Side-chain edits in a nanobody directed at a YCII-related domain

The target was the YCII-related domain-containing protein of Amycolatopsis sp. CA-230715.

Target sequence: MTPTNGETVKYLLLICVGDKVEVPPGTPNIDQWLAKVGDRRLHGSEIRPISDAATVRTRSGEVVVSSGPFAETAEHIAGYDLIECADLDEATEIAAAHPVAHFGSVEIRPLHE

Starting nanobody, numbered sequentially along the chain: QVQLVESVGGLVQPGDSLRLSCAASGPTFSDYHMAWFRQVPGKEREFVSHISRDGRTNYADSVEGRFTISRDSAKRTVYLQMNTLAPEDTAAYYCAANTFVGFVYDSDVMYSSWGQGTLVTVSS

A model of the two together, with the target as the first chain:
């Protein structure tokens, strides 16, 4: 759905991969994605491995810290990009062009503004 | 955009050492994962070595124990120390950089910036 007044939406792209990575033939180069997304990419970063994660809860006044991510999953967040574009259809087009979409996953999360 | 310039390579004898450097220009050198690849004419480009932005290193099996990658943030430079060179190390060596996903370090598709390449020849 396209915004009716020219407004844009920010989307958080979560770049996710599994433990084993095989890059298929024909996977586009990251520079092709960077050129395509252009100024619509506000910023991004890689994220350290899940072995560096910590999960914190506070219950009945007690802080409990667990090593690792809050959930066990087949793929893990390894990076993020914050983009701004018209709608989810456009965000999907941007995400589909990312090289990691070809061997992992790009999860799109719209932000409230 | 980062621009990458490799040092001049060379012609060496088997068993010799050679140090390549790659100077990076542009902002935010500390944000870059850096790598060396090499290519023999008629073959695919081959991963050689990688150093992450936080200093973690990875090597192709064929060079592990002989080659050492390092970086100097103050000089905005990455180095490849190549020891015990053999004729099979003859190739064009390329410096590469990315700011994205450093865990996919051995695939050239994940590198957004590339040097011009420098020839290293190890005579037989």
């Amino acid at each position: 759905m396209t915004p009716t007044n020219g407004e844009t939406v920010k989307y958080l792209l979560l770049i996710c991969v599994g433990d084993k990575v095989e890059v298929p033939p024909g996977t586009p180069n990251i520079d092709q994605w960077l050129a395509k997304v252009g100024d619509r990419r506000l910023h991004g970063s890689e994220i350290r491995p899940i072995s560096d994660a910590a999960t914190v809860r506070t219950r009945s006044g007690e802080v409990v810290v667990s090593s690792g991510p809050f959930a066990e999953t087949a793929e893990h967040i390894a990076g993020y990009d914050l983009i701004e574009c018209a709608d989810l259809d456009e965000a999907t087009e941007i995400a589909a062009a990312h090289p990691v979409a070809h061997f992992g996953s790009v999860e799109i999360r719209p932000l409230h503004e | 955009q980062v621009q990458l310039v490799e040092s001049v390579g060379g012609l060496v004898q088997p068993g010799d050492s050679l140090r390549l450097s790659c100077a990076a220009s542009g902002p935010t050198f500390s944000d870059y994962h850096m790598a060396w690849f090499r290519q023999v004419p008629g073959k695919e480009r081959e991963f050689v070595s990688h150093i992450s932005r936080d200093g973690r290193t990875n090597y192709a099996d064929s060079v592990e124990g002989r080659f050492t990658i390092s970086r100097d943030s103050a000089k905005r430079t990455v180095y490849l120390q190549m020891n015990t060179l053999a004729p099979e190390d003859t190739a064009a060596y390329y410096c590469a950089a990315n700011t994205f996903v450093g865990f996919v370090y051995d695939s050239d598709v994940m590198y957004s910036s590339w040097g011009q390449g420098t020839l290293v020849t190890v005579s037989s």

All structures and binding effects described here were predicted by computation, and none was measured.

Met110→Leu, in the binder's CDR3 loop, left predicted affinity essentially unchanged. Methionine had rested against target Pro99 and Val100. Leucine is also hydrophobic and may have suited this nonpolar patch, but the mutant could not be placed reliably on the target. The starting design remained the incumbent, the best design so far.

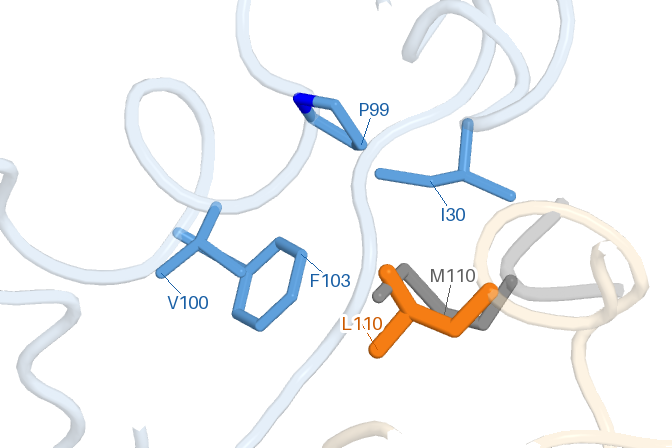
Met110→Leu is shown with the old side chain in gray, the new one in orange and target Ile30, Pro99, Val100 and Phe103 in blue. Each close-up shows one of several predicted models, with close polar atoms joined by dashes; a bond that most other predictions lack is treated as absent in the text.

His33→Phe in CDR1, together with Ser107→Thr in CDR3, gave a poorer predicted binder. His33 had packed against target Glu46 and hydrogen-bonded to it, whereas Ser107 only grazed target Val23. A phenylalanine side chain cannot form that bond, which may explain the loss, although the mutant's pose was uncertain and neither edit was isolated.

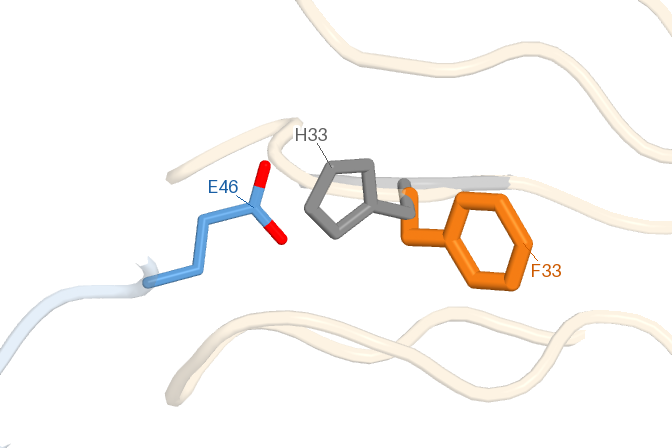
His33→Phe is shown beside target Glu46, with the mutant overlaid on the earlier pose.

With Ser107→Arg and Tyr111→Leu, both in CDR3, predicted affinity fell. The original residues had made only glancing contact with target Val23 and Ile30, respectively. One edit added a long, charged side chain and the other removed an aromatic ring, but the sparse contacts and lack of a dependable pose left the cause unclear.

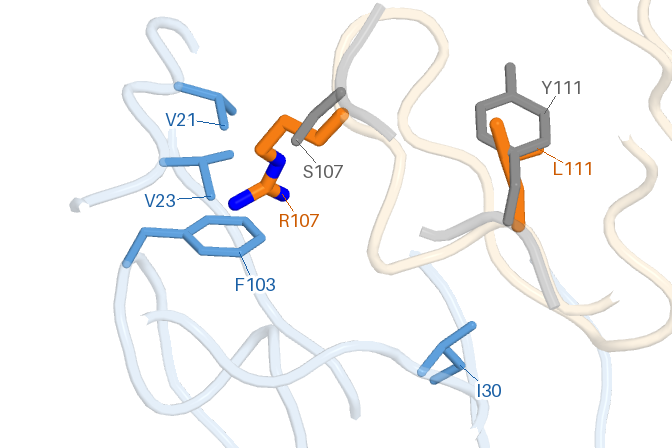
Ser107→Arg and Tyr111→Leu are overlaid on the earlier pose, with target Val21, Val23, Ile30 and Phe103.

The CDR3 edit Val109→Phe was predicted to weaken binding. Valine had lain against target Val23 while its backbone hydrogen-bonded to that of target Ile30. No reliable complex emerged for the mutant, so crowding of this close approach by the rigid ring was only a plausible explanation.

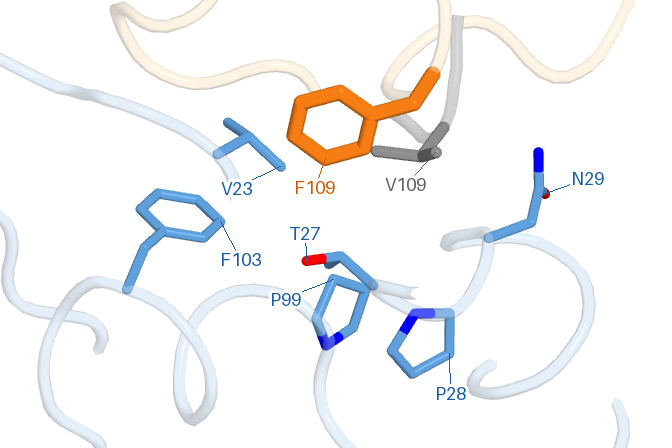
Val109→Phe is shown with target Val23, Thr27, Pro28, Asn29, Pro99 and Phe103.

Ser107→Ala made no appreciable difference to predicted affinity. Alanine brushed target Val23 much as serine had, and binder Tyr111 gained a backbone hydrogen bond to target Asn29. The serine hydroxyl therefore seemed dispensable, but the edit was not carried forward.

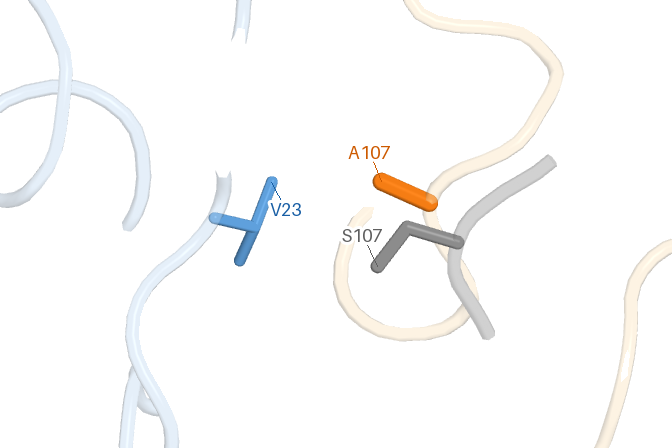
Ser107→Ala is shown next to target Val23.

The Met110→Lys mutant was a poorer predicted binder. A charge replaced the nonpolar side chain that had met target Pro99 and Val100, and the resulting pose was uncertain. Since leucine had been tolerated, this position appeared to prefer hydrophobic character without requiring methionine itself.

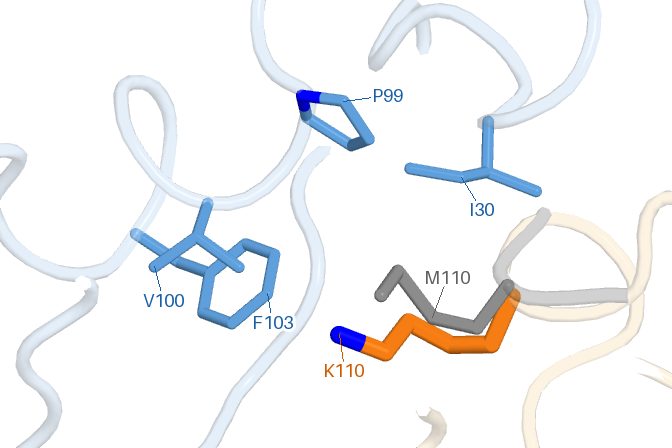
Met110→Lys is overlaid on the earlier pose, with target Ile30, Pro99, Val100 and Phe103.

Predicted affinity held roughly steady after Phe103→Ile in the binder's CDR3. The ring had packed against target Val17 and Ala78, both in strands, while isoleucine retained only the contact with Val17. The aromatic ring's extra reach apparently added little, and the starting design stayed the incumbent.

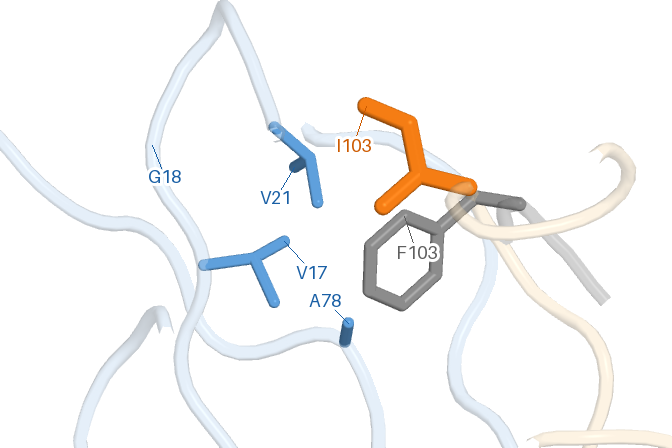
Binder Phe103→Ile is shown with target Val17, Gly18, Val21 and Ala78.

Ser112→Lys, also in CDR3, lowered predicted affinity. Serine had lightly touched the target's helical residues Ile30, Asp31 and Leu34. Lysine could in principle pair with that aspartate, but no trustworthy pose supported such a pairing. Its length and charge may have fitted badly beside the hydrophobic residues.

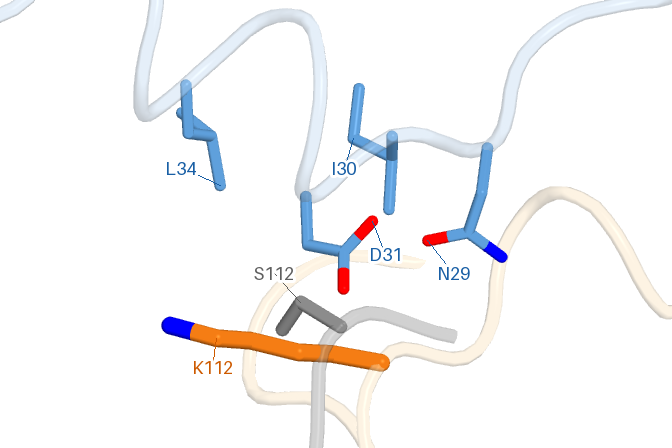
Ser112→Lys is shown with target Asn29, Ile30, Asp31 and Leu34.

His33→Leu was predicted to weaken binding. It removed the imidazole that had hydrogen-bonded to target Glu46, and the mutant's position on the target was unresolved. Together with the earlier phenylalanine mutant, this single edit suggested that a nonpolar side chain was a poor neighbor for the carboxylate.

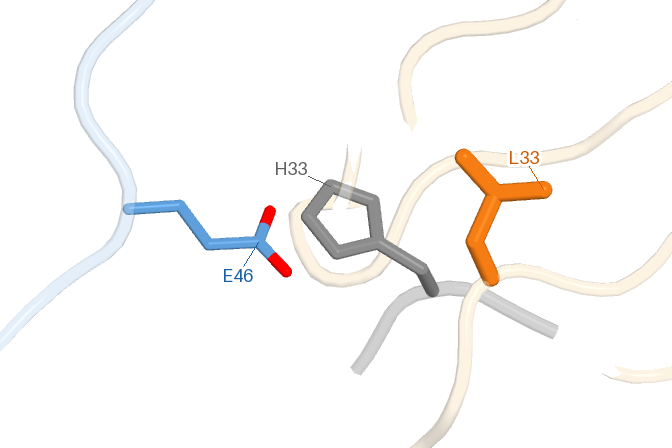
His33→Leu is shown beside target Glu46.

When the CDR3 edits Asn98→Arg and Phe103→Gly were combined, predicted affinity rose. Asn98 had made no consistent contact, whereas arginine formed a salt bridge with target Glu46. Glycine gave up the ring's packing against target Val17 and Ala78 and merely skimmed Ile15, Ala78 and Val100.

The pose also shifted. Binder Gly102 lost its backbone hydrogen bond to target Glu46, while binder Phe100 gained a backbone-to-backbone bond with that residue. Binder Val101 came to rest on target Ile30, and binder Val104 on target Val17. The new charge pair and a loop freed to settle differently may both have helped, but their contributions were not separated. This mutant became the incumbent, carrying both edits forward.

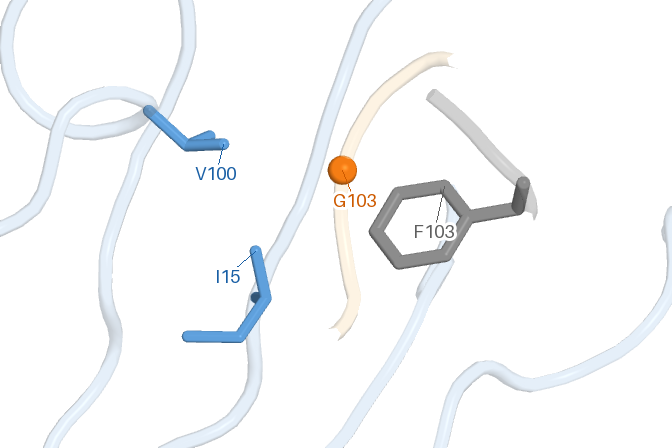
Binder Phe103→Gly is shown with target Ile15 and Val100, with the old binder overlaid on the new pose.

On this background, Arg56→Ser in CDR2 produced a poorer predicted binder. Arginine had formed a salt bridge with target Asp52 while lying near the positive charge of target Arg48, and serine made no lasting contact. Losing the bridge, or the side chain's reach, presumably outweighed any relief from repulsion.

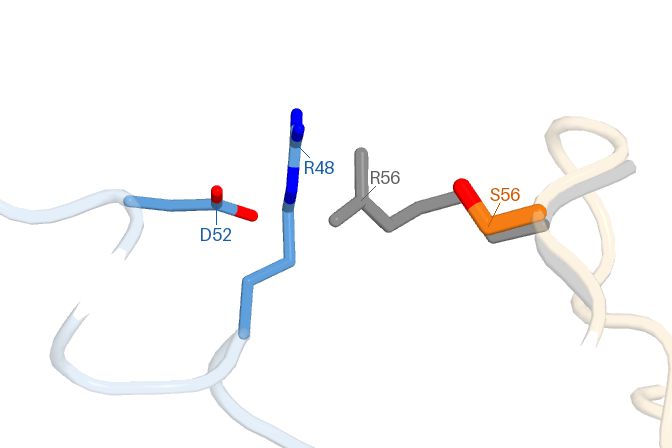
Arg56→Ser is shown with target Arg48 and Asp52.

Predicted affinity fell with Tyr111→Phe. The edit removed only a hydroxyl, and the backbone hydrogen bond to target Asn29, present in the incumbent, survived. Elsewhere, binder Met110 gained packing on target Pro99, but binder Phe100 and Val104 lost theirs on target Ser45 and Val21, respectively. The hydroxyl may have supported the loop's conformation indirectly.

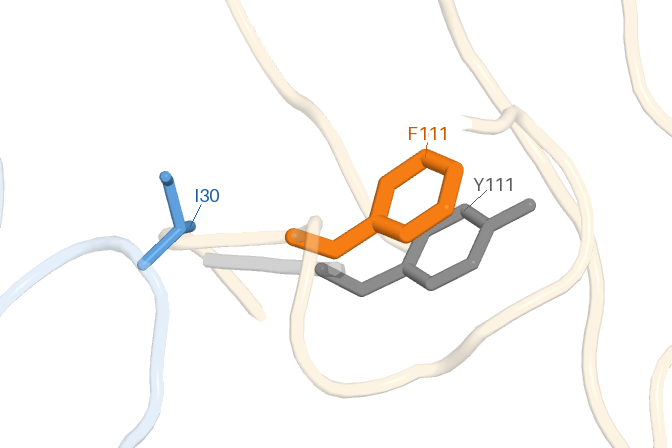
Tyr111→Phe is shown next to target Ile30.

Val109→Arg was predicted to weaken binding. Arginine kept valine's packing on target Thr27 and its backbone bond with Ile30. It also hydrogen-bonded to the Thr27 backbone and both touched and hydrogen-bonded to Asn29. However, the contact with target Val23 disappeared, as did binder Phe100's packing on target Ser45. As with phenylalanine, a larger residue seemed unable to replace valine's compact hydrophobic fit.

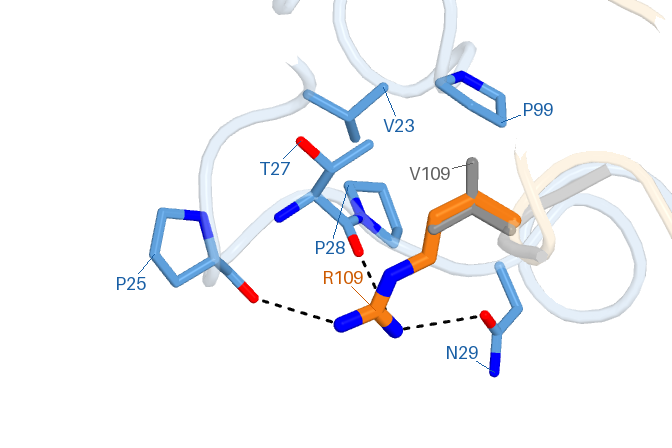
Val109→Arg is shown with target Val23, Pro25, Thr27, Pro28, Asn29 and Pro99.

Phe100→Asn, in CDR3, yielded a better predicted binder. In the incumbent, phenylalanine had lain on target Ser45 and shared a backbone hydrogen bond with Glu46. Asparagine preserved both interactions, packed against Glu46 as well, and added hydrogen bonds to Ser45 and the Glu46 backbone. Binder Met110 also gained contact with target Pro99. An amide, able to donate and accept hydrogen bonds, probably matched this polar strand better than a hydrocarbon ring. The edit was kept in the new incumbent.

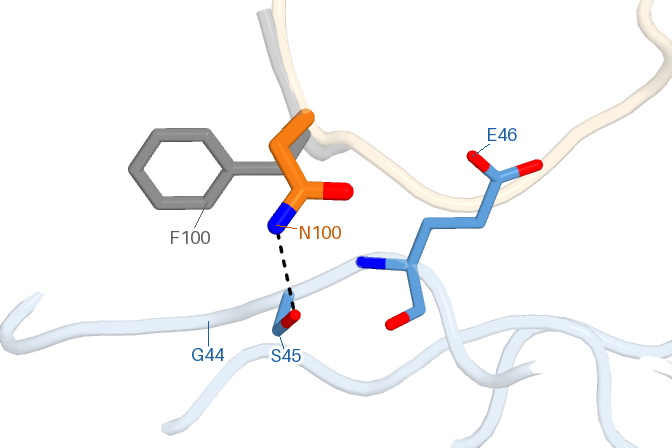
Phe100→Asn is shown with target Gly44, Ser45 and Glu46.

With Gly102→Asp and Gly103→Asp together in CDR3, predicted affinity fell sharply. Both glycines had lightly touched target Ile15, Glu46, Ala78 and Val100, and Gly102 also approached target Ser45, Gly79 and His98. The mutant had no well-defined pose. Adjacent carboxylates could have repelled Glu46, crowded nonpolar neighbors or restricted a bend that depended on glycine, and neither edit could be blamed alone.

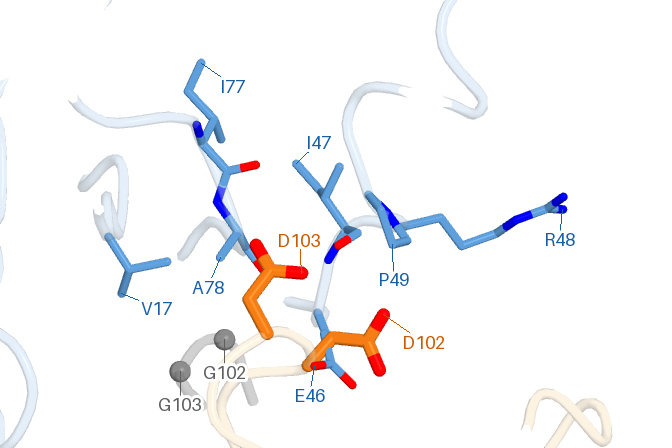
Gly102→Asp and Gly103→Asp are overlaid on the earlier pose, with target Val17, Glu46, Ile47, Arg48, Pro49, Ile77 and Ala78.

The CDR3 edit Thr99→Glu was predicted to strengthen binding. Threonine had scarcely reached target Leu34, whereas glutamate packed against it. No salt bridge appeared, so the gain may have come from the longer side chain's methylene groups meeting the leucine, with any role for the charge left open. This mutant became the incumbent.

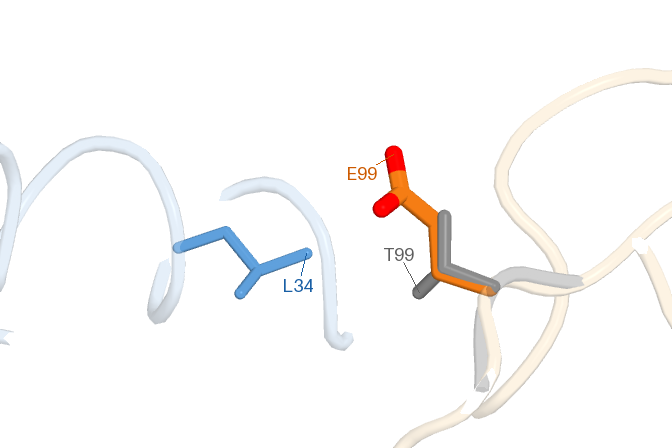
Thr99→Glu is shown beside target Leu34.

Arg56→Ser, repeated on the updated incumbent, again lowered predicted affinity. Here the arginine had packed against target Arg48 despite their like charges, without the earlier salt bridge to Asp52, and serine once more found no stable partner. The two results suggested that reaching this part of the target mattered even without an ion pair. Arg56 was retained.

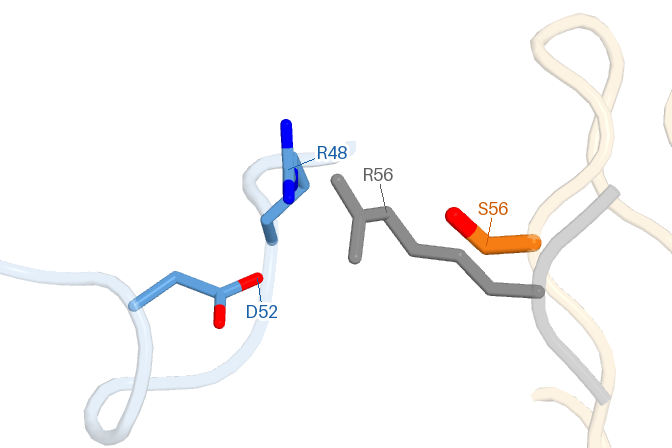
Arg56→Ser is shown near target Arg48 and Asp52.

The best design overall carried Asn98→Arg, Thr99→Glu, Phe100→Asn and Phe103→Gly. It was a far better predicted binder than the starting nanobody, and its interface was modelled with confidence.

Final sequence: QVQLVESVGGLVQPGDSLRLSCAASGPTFSDYHMAWFRQVPGKEREFVSHISRDGRTNYADSVEGRFTISRDSAKRTVYLQMNTLAPEDTAAYYCAARENVGGVYDSDVMYSSWGQGTLVTVSS

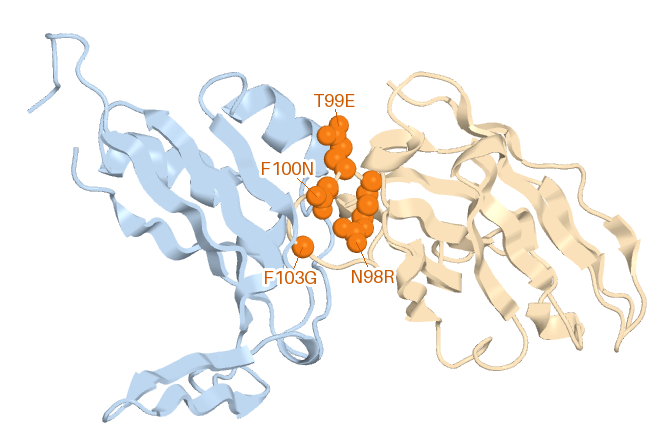
The whole final complex is shown with the target in pale blue, the binder in pale orange and the side chains that differ from the start as orange spheres.

Taken together, the predictions favored polar partners for the target strand at Ser45 and Glu46. On the binder, these were a hydrogen-bonding histidine at 33, a salt-bridging arginine at 98 and a small amide at 100. Arg98 was tested only in company with the change at 103, where a large hydrophobic residue appeared unnecessary. A long arginine at binder position 56 was preferred for reaching target Arg48 or Asp52.

The target's nonpolar surface was best served in the models by binder Val101 and Met110 on Ile30, binder Val104 on Val17, Val21 and Phe103, and the long side chain of binder Glu99 on Leu34, although positions 101 and 104 were never varied. A compact valine at binder position 109 covered target Val23 and Thr27, and backbone hydrogen bonds from it and Tyr111 held the loop along target Asn29 and Ile30.

The predictions argued against nonpolar replacements for binder His33, shortening Arg56 to serine, bulky residues at 109, lysine at 110 or 112, and removing the Tyr111 hydroxyl. Most strongly, they disfavored a pair of aspartates in place of the glycines at 102 and 103.